Q: What is the target, and where does the binder sit?

A: It is an ACT domain-containing protein from an unclassified Devosia, possibly just one domain of it. The binder, a nanobody, covers a face of strands, an adjoining loop and part of a helix. All structures and outcomes here are computed predictions, untested by experiment.

Q: Here is the target sequence: MPADVVVSNNLSEKFTVIEVSGLDRTGLLHSLTREISDLNLTIGSAHIGTYGEKAVDVFYVTDLTGQKIASKPRQRKIHAALLDVFNPKPVEERAKAVNS

And the starting nanobody: QVQLVESGGGLVQAGGSLRLSCTASGRTSSIIGMAWFRQAPGKEREFLATVMSFGGTTYYMDSVKGRFTISRDKGKNTVYLQMDSLKPEDTAVYYCTATLREPFGEQYWGQGTQVTVSS

Here is the predicted structure of the unmutated complex.
């Protein structure tokens, strides 16, 4: 089941909307919300859904100043980081990346 | 790859109601959300409302909340904008949009439908 991330500024007046979908697993939501926090994003609201084995979560986010994420490089970073949650590195490598 | 056709625009007096429709065709299974925007002459295009494909979650611009309602039919290919308590300030071209399941939410636009609210 392929993972998918969409980052869009065209679905809300005030928020950048991020839809994340893929194979559900224990701790997935926690990993997603932790990564969003680590990306210096504030979650205004979220819709969390599970449809069989598939998780479909929609996050409405801003930066720390309450603004949409307009920067394309930042949008690309967000996209890549959240996609990686579905293909996590071994715990040892992840711990080193966080501490660097 | 997605085509959007709006309908239902027209002339209506202040205080009246109007229902816009938008039918999507093509790669509709790739749509993650559909939205309505409008543009009045000399103004920037503004967001009005969104309905998401999964869960049917809606979001509204604050100024239209309570007056406008976005909805979808069972087939997910048609969205509606019910506009109540219309004001002359609502006069604009209304656009339907669809955001696709692409990394950065590629958006497709209809050609628009005119709404004119007379006092």
């Amino acid at each position: 089941m392929p993972a998918d991330v969409v980052v869009s500024n065209n679905l809300s007046e005030k928020f950048t909307v991020i839809e994340v979908s893929g194979l559900d697993r224990t701790g997935l939501l926690h990993s997603l919300t932790r990564e969003i926090s680590d990306l210096n994003l504030t979650i205004g609201s979220a819709h969390i859904g599970t449809y069989g084995e598939k998780a479909v979560d929609v996050f409405y986010v801003t930066d720390l100043t309450g603004q949409k994420i307009a920067s394309k490089p930042r949008q690309r970073k967000i996209h890549a980081a959240l996609l990686d949650v579905f293909n996590p590195k071994p715990v040892e490598e992840r711990a080193k990346a966080v501490n660097s | 790859q997605v085509q959007l056709v709006e309908s239902g625009g027209g002339l209506v007096q202040a205080g009246g109601s109007l229902r816009l429709s938008c039918t999507a065709s093509g790669r509709t299974s790739s749509i993650i959300g559909m939205a309505w925007f409008r543009q009045a002459p000399g103004k920037e295009r503004e967001f009005l409302a969104t309905v998401m494909s999964f869960g049917g979650t809606t979001y509204y611009m604050d100024s239209v909340k309570g007056r406008f309602t976005i909805s979808r039919d069972k087939g997910k290919n048609t969205v509606y904008l019910q506009m109540d308590s219309l004001k002359p300030e609502d006069t604009a071209v209304y656009y339907c949009t669809a955001t696709l399941r692409e990394p950065f939410g590629e958006q497709y636009w209809g050609q628009g439908t005119q709404v004119t609210v007379s006092s």

How are they arranged?

A: Numbering runs sequentially along each chain, without an antibody scheme. The nanobody's CDR1, CDR2 and framework gather around the target loop from Asn10 to Phe15. CDR2 also crosses the strands near target His47 and Tyr51, while CDR3 reaches from target Asp4 to the helix at His79. Each trial makes replacements in the nanobody and is compared with the parent, the best design so far.

Q: What happens with Thr99 to Asp and Pro103 to Ala, both in CDR3?

A: The variant ranks worse, so the parent stays. Thr99 rests against target Leu11, while Pro103 touches target His79 and forms a backbone hydrogen bond with Val7. The variant has no reliable placement. A charge beside hydrophobic Leu11 may be costly, but the trial cannot separate the replacements.

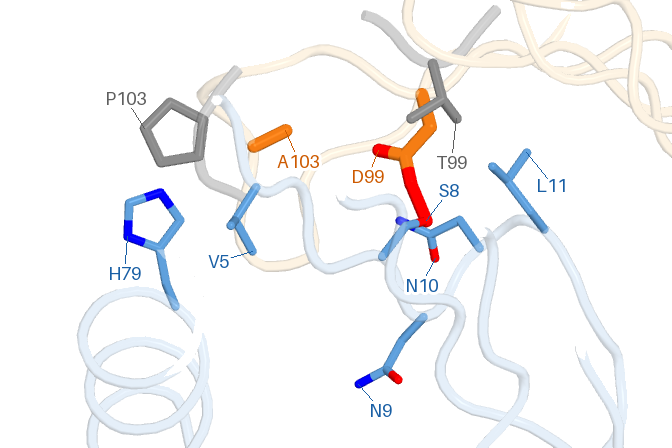
Thr99 to Asp and Pro103 to Ala near target Leu11 and His79, with old side chains gray, new ones orange and target residues blue. In every panel, a dashed line is a polar contact in that particular model; the text counts only contacts that most of the models share.

Q: And Thr50 to Ser in CDR2?

A: Predicted binding is greatly improved, and this becomes the parent. Both residues touch target Leu11 and hydrogen-bond to its backbone, and binder Thr57 now reaches target Tyr60. Serine keeps the hydroxyl without the methyl group, which may ease a tight fit, though the contacts hardly explain so large a gain.

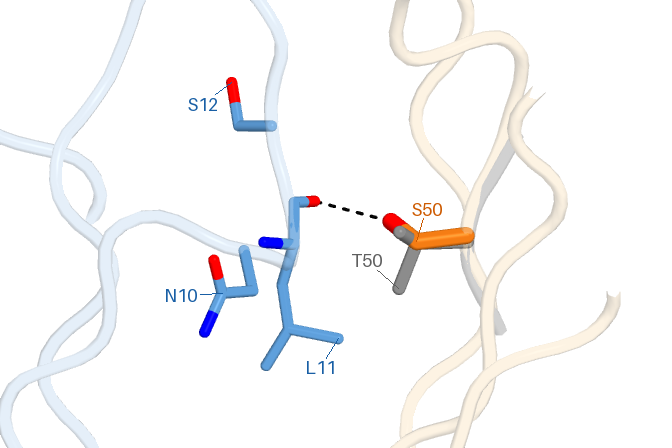
Thr50 to Ser beside target Asn10, Leu11 and Ser12.

Q: What about Pro103 to Asp?

A: It is expected to be a weaker binder and is dropped. Aspartate makes no lasting contact, giving up proline's links to target Val7 and His79, and binder Thr57 leaves target Tyr60. Proline's rigid ring may help hold CDR3 against the strand.

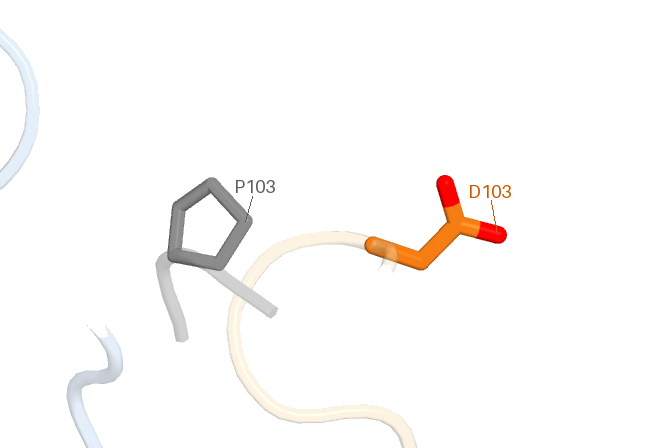
Pro103 to Asp, with the old binder laid onto the new pose and no target residue close enough to draw.

Q: How does Gly55 to Ile in CDR2 fare?

A: It ranks better and is carried forward. Glycine offers a backbone hydrogen bond to target Tyr51, whereas isoleucine lies against target His47 and Ile48. Covering that strand surface with a hydrophobic side chain plausibly outweighs the lost bond.

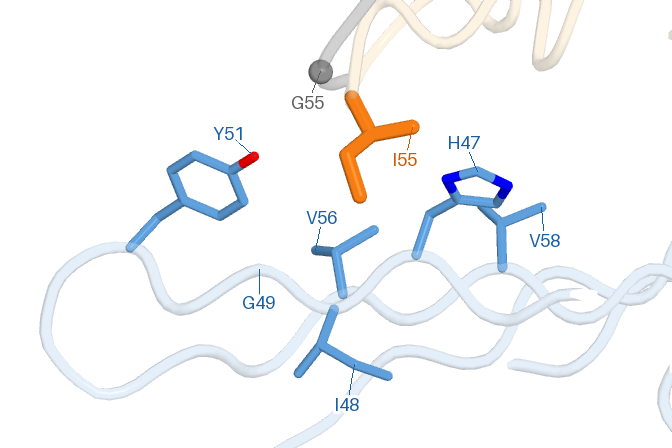
Gly55 to Ile near target His47, Ile48 and Tyr51.

Q: What does Tyr59 to Trp do in CDR2?

A: Predicted binding is essentially unchanged, and Tyr59 stays. Either ring lies against target Ser12, Phe15 and Tyr60. Tryptophan adds hydrogen bonds to Ser12 and Glu13, but these may merely replace bonds to water.

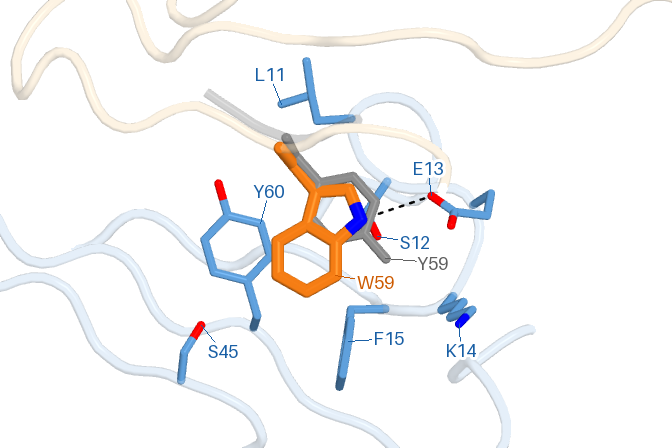
Tyr59 to Trp among target Ser12, Glu13, Phe15 and Tyr60.

Q: And Ser50 to Met with Gln107 to Asn in CDR3?

A: The pair is far inferior by the score and is discarded. In the parent, Ser50 hydrogen-bonds to the backbone of target Leu11 and Gln107 touches target Asn10, but the variant's position is uncertain. Methionine adds bulk and lacks the hydroxyl, while asparagine shortens the reach. Either could be responsible.

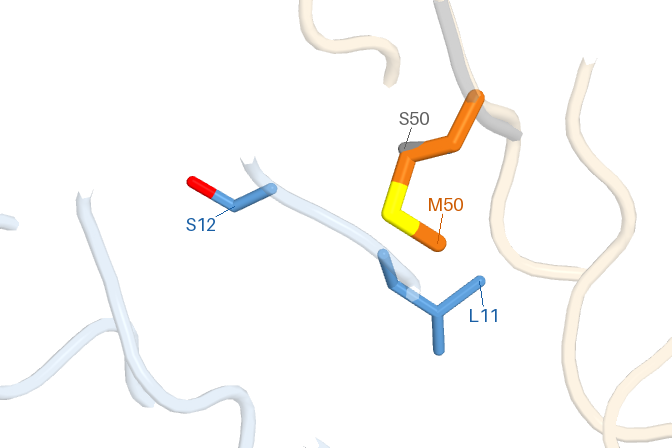
Ser50 to Met near target Leu11 and Ser12, with the variant laid onto the earlier design's pose.

Q: What of Phe54 to Arg in CDR2 with Leu100 to Arg in CDR3?

A: The ranking is about level, so the parent stands. Phe54 rests on target Tyr51 and Val56. Arg54 keeps the Val56 contact and gains a salt bridge to target Glu19 and a hydrogen bond to Ser21, but approaches the target's positively charged Lys54. These effects may cancel. Binder residue 100 only grazes target Val6 either way.

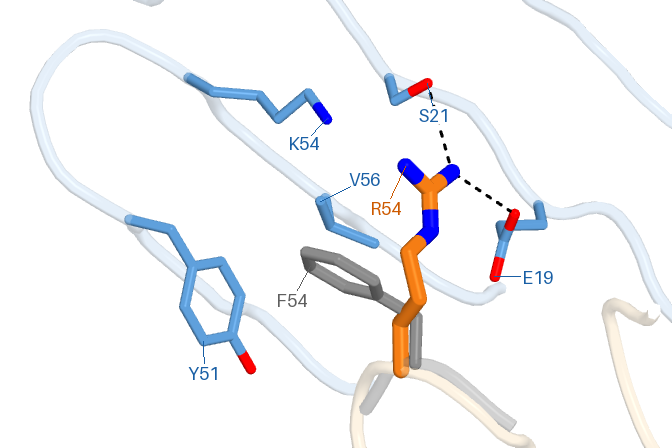
Phe54 to Arg among target Glu19, Ser21, Tyr51, Lys54 and Val56.

Q: How about Gly33 to Ala in CDR1 with Glu102 to Ser in CDR3?

A: Together they are expected to enhance affinity, and both enter the parent. Alanine settles against target Leu11, which glycine only brushes, while binder Thr99 loosens its contact there. Ser102 skims target Val5 and Val6, where glutamate has no stable contact. The new methyl may fill a small gap, but neither replacement can take sole credit.

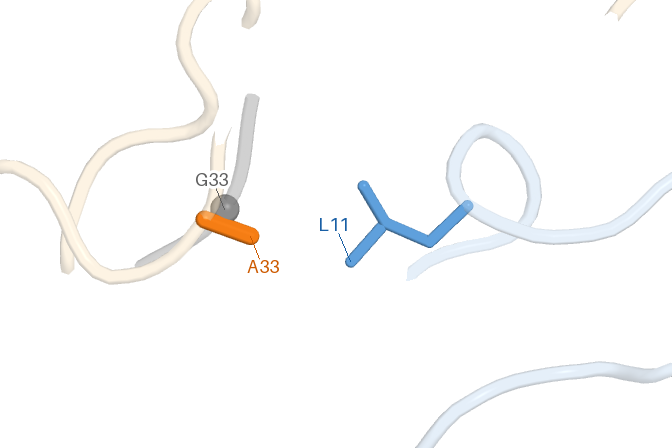
Gly33 to Ala beside target Leu11.

Q: What follows from Arg101 to Tyr in CDR3?

A: Predicted binding is sharply reduced, and Arg101 stays. Arginine lies along target Asp4 and forms salt bridges with it and Glu19. With neutral tyrosine, the complex cannot be modelled with confidence, suggesting that this charge pairing anchors CDR3.

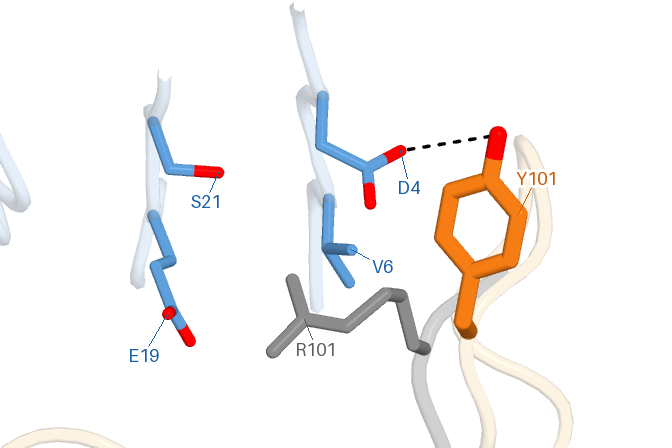
Arg101 to Tyr near target Asp4 and Glu19.

Q: And Ser102 to Gly with Phe104 to Asp in CDR3?

A: This ranks far worse and is set aside. Phe104 lies against Gln75, Arg76 and His79 of the target helix, while aspartate only brushes Val7. Binder Pro103 loses its backbone bond to Val7, though framework Asp62 gains one to target Glu13. Residue 102 remains peripheral. Losing the ring is the likelier cause, but glycine could also loosen the loop.

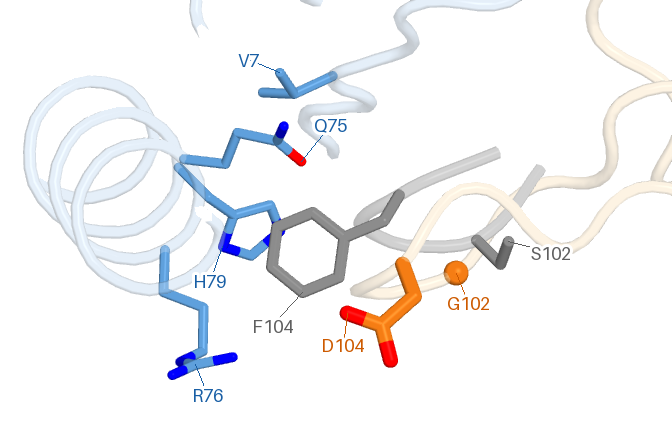
Phe104 to Asp and Ser102 to Gly near target Val7, Gln75, Arg76 and His79.

Q: What about Ala33 to Val with Thr57 to Val in CDR2?

A: The variant is expected to be a much weaker binder and is not kept. Ala33 touches target Leu11, and Thr57 touches target His47 and Tyr60, hydrogen-bonding to His47. No dependable pose emerges with the valines. One may crowd Leu11, and the other removes threonine's hydroxyl, so the cause is unresolved.

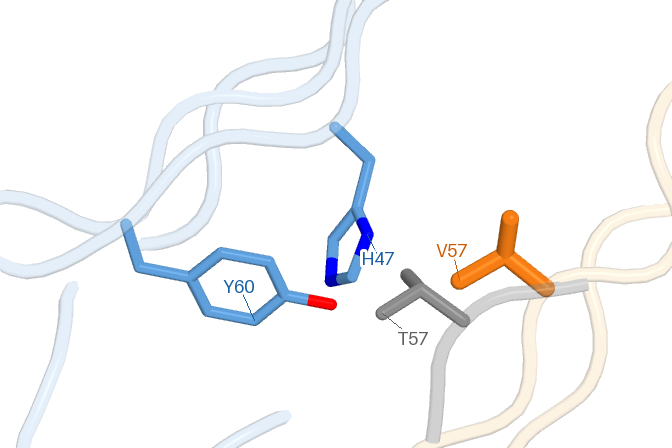
Thr57 to Val beside target His47 and Tyr60.

Q: How do Phe54 to Trp and Thr99 to Ser fare?

A: They rank far worse, and neither is kept. Trp54 preserves the backbone bond to target Tyr51 that Phe54 makes in this parent, and adds contact with target Lys54 and Val56. Residue 99 stays at the fringe of target Ser8 and Leu11. Binder Phe104 slips off target His79, but the local contacts do not explain so large a drop.

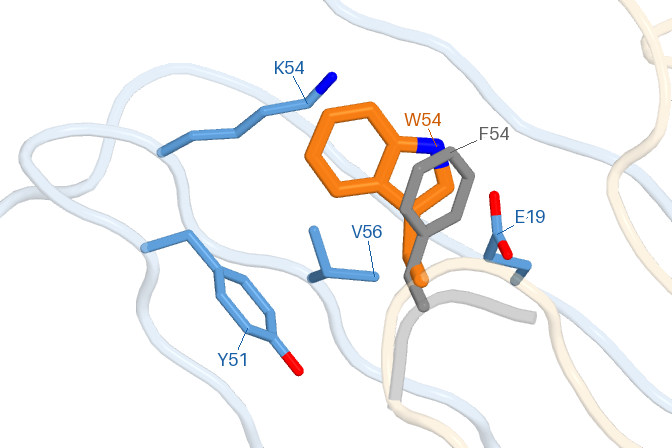
Phe54 to Trp near target Tyr51, Lys54 and Val56.

Q: And Ser50 to Thr with Pro103 to Ala?

A: Predicted binding is greatly reduced, so the parent stays. Thr50 touches target Leu11 but lacks serine's hydrogen bond, while Ala103 keeps proline's links to target Val7 and His79. Binder Ile55 shifts from target Ile48 to Val56 and Val58, Thr57 loses target Tyr60, and Phe104 loses His79. This fits the earlier preference for Ser50, though alanine may contribute.

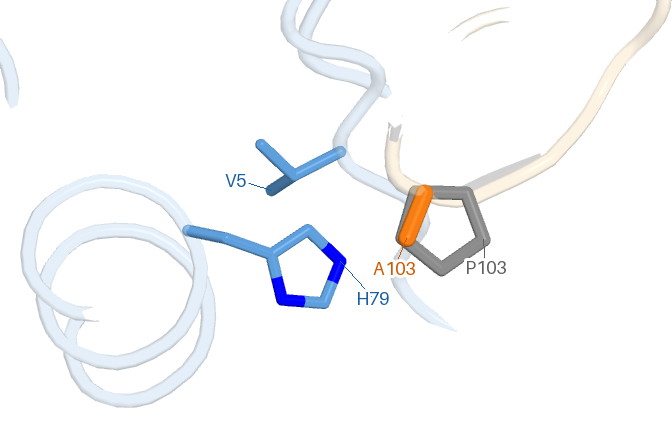
Pro103 to Ala near target Val5 and His79.

Q: What does Ser102 to Lys do?

A: Predicted binding holds about steady, and serine is retained. Both side chains only skim target Val5 and Val6, so lysine probably points into solvent. Binder Asp62 gains a backbone bond to target Glu13, without evident benefit.

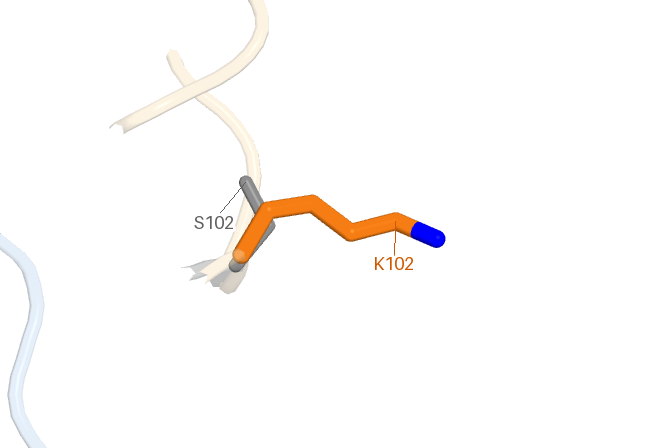
Ser102 to Lys, with no target residue close enough to draw.

Q: And Leu100 to Val with Phe104 to Tyr?

A: The pair ranks about the same and is not adopted. Residue 100 again only grazes target Val6. Tyr104 loses target His79 but still lies against Gln75 and Arg76, suggesting that either aromatic ring can serve on the helix.

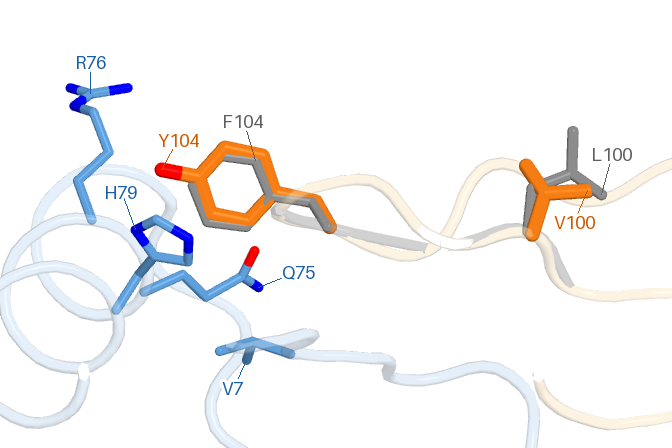
Phe104 to Tyr and Leu100 to Val near target Gln75, Arg76 and His79.

Q: What happens with Ser50 to His and Tyr59 to Ile?

A: They are expected to reduce affinity greatly and are discarded. His50 keeps serine's links to target Leu11 and adds a hydrogen bond to Tyr60. Ile59 retains target Phe15 and Tyr60 but loses Ser12. Among other shifts, binder Met52 leaves target Leu11 and Glu19. Histidine's bulk may displace it, though losing the tyrosine ring could also matter.

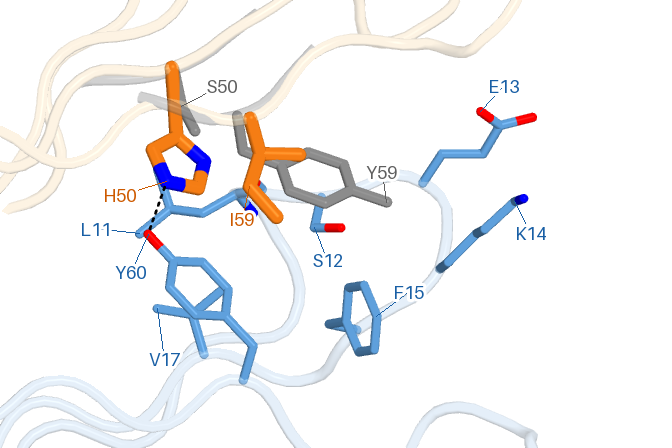
Tyr59 to Ile and Ser50 to His near target Leu11, Ser12, Phe15 and Tyr60.

Q: How about Ala33 to Ile?

A: It is far inferior by the score, so Ala33 stays. Alanine fits against target Leu11, whereas isoleucine leaves the binder without a credible placement. As with valine, a branched side chain seems too large for this space.

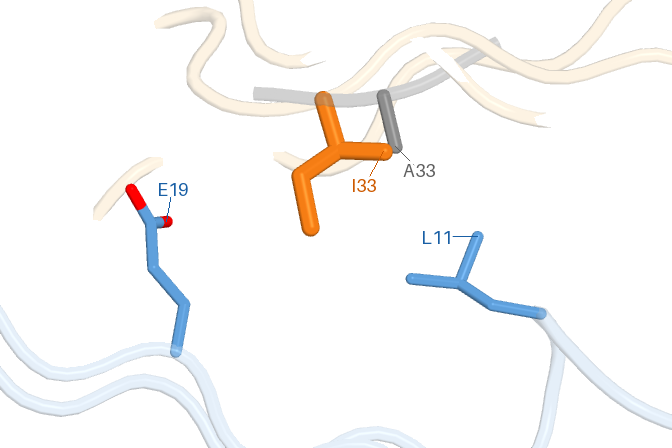
Ala33 to Ile near target Leu11 and Glu19.

Q: Which design is best overall?

A: The one carrying Gly33 to Ala, Thr50 to Ser, Gly55 to Ile and Glu102 to Ser. It ranks far better than the start, and its interface is predicted with confidence.

Its sequence is: QVQLVESGGGLVQAGGSLRLSCTASGRTSSIIAMAWFRQAPGKEREFLASVMSFIGTTYYMDSVKGRFTISRDKGKNTVYLQMDSLKPEDTAVYYCTATLRSPFGEQYWGQGTQVTVSS

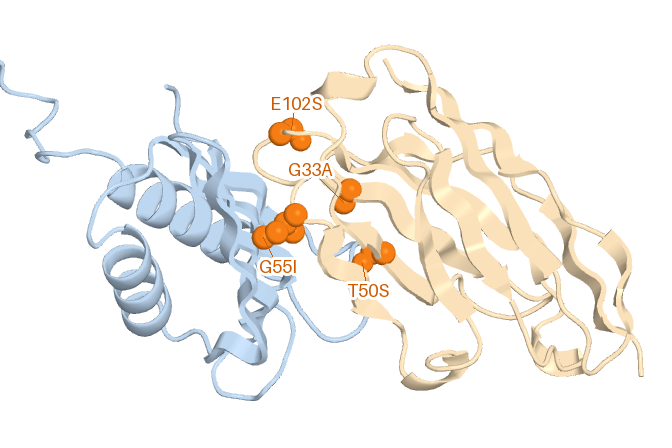
The final complex, with the target pale blue, the binder pale orange and side chains that differ from the start as orange spheres.

Q: What does this target want from a binder?

A: The predictions favor a close fit around target Leu11, with small Ala33 and hydroxyl-bearing Ser50 alongside the binder's hydrophobic Phe47 and Met52, which are never varied. On the strands they favor hydrophobic Ile55 against target His47 and Ile48, with Thr57 hydrogen-bonding to His47. An aromatic residue at binder position 59 suits target Phe15 and Tyr60.

In CDR3, they favor positively charged Arg101 against target Asp4 and Glu19, Pro103 beside target Val7, and Phe or Tyr at 104 on the helix. Binder positions 100 and 102 appear more tolerant.

They disfavor extra bulk at binder positions 33 and 50, losing the charge at 101, and aspartate at 103. Aspartate at 99 or 104 also looks unpromising, though each appears only in a paired trial. Added hydrogen bonds do not by themselves ensure better predicted binding.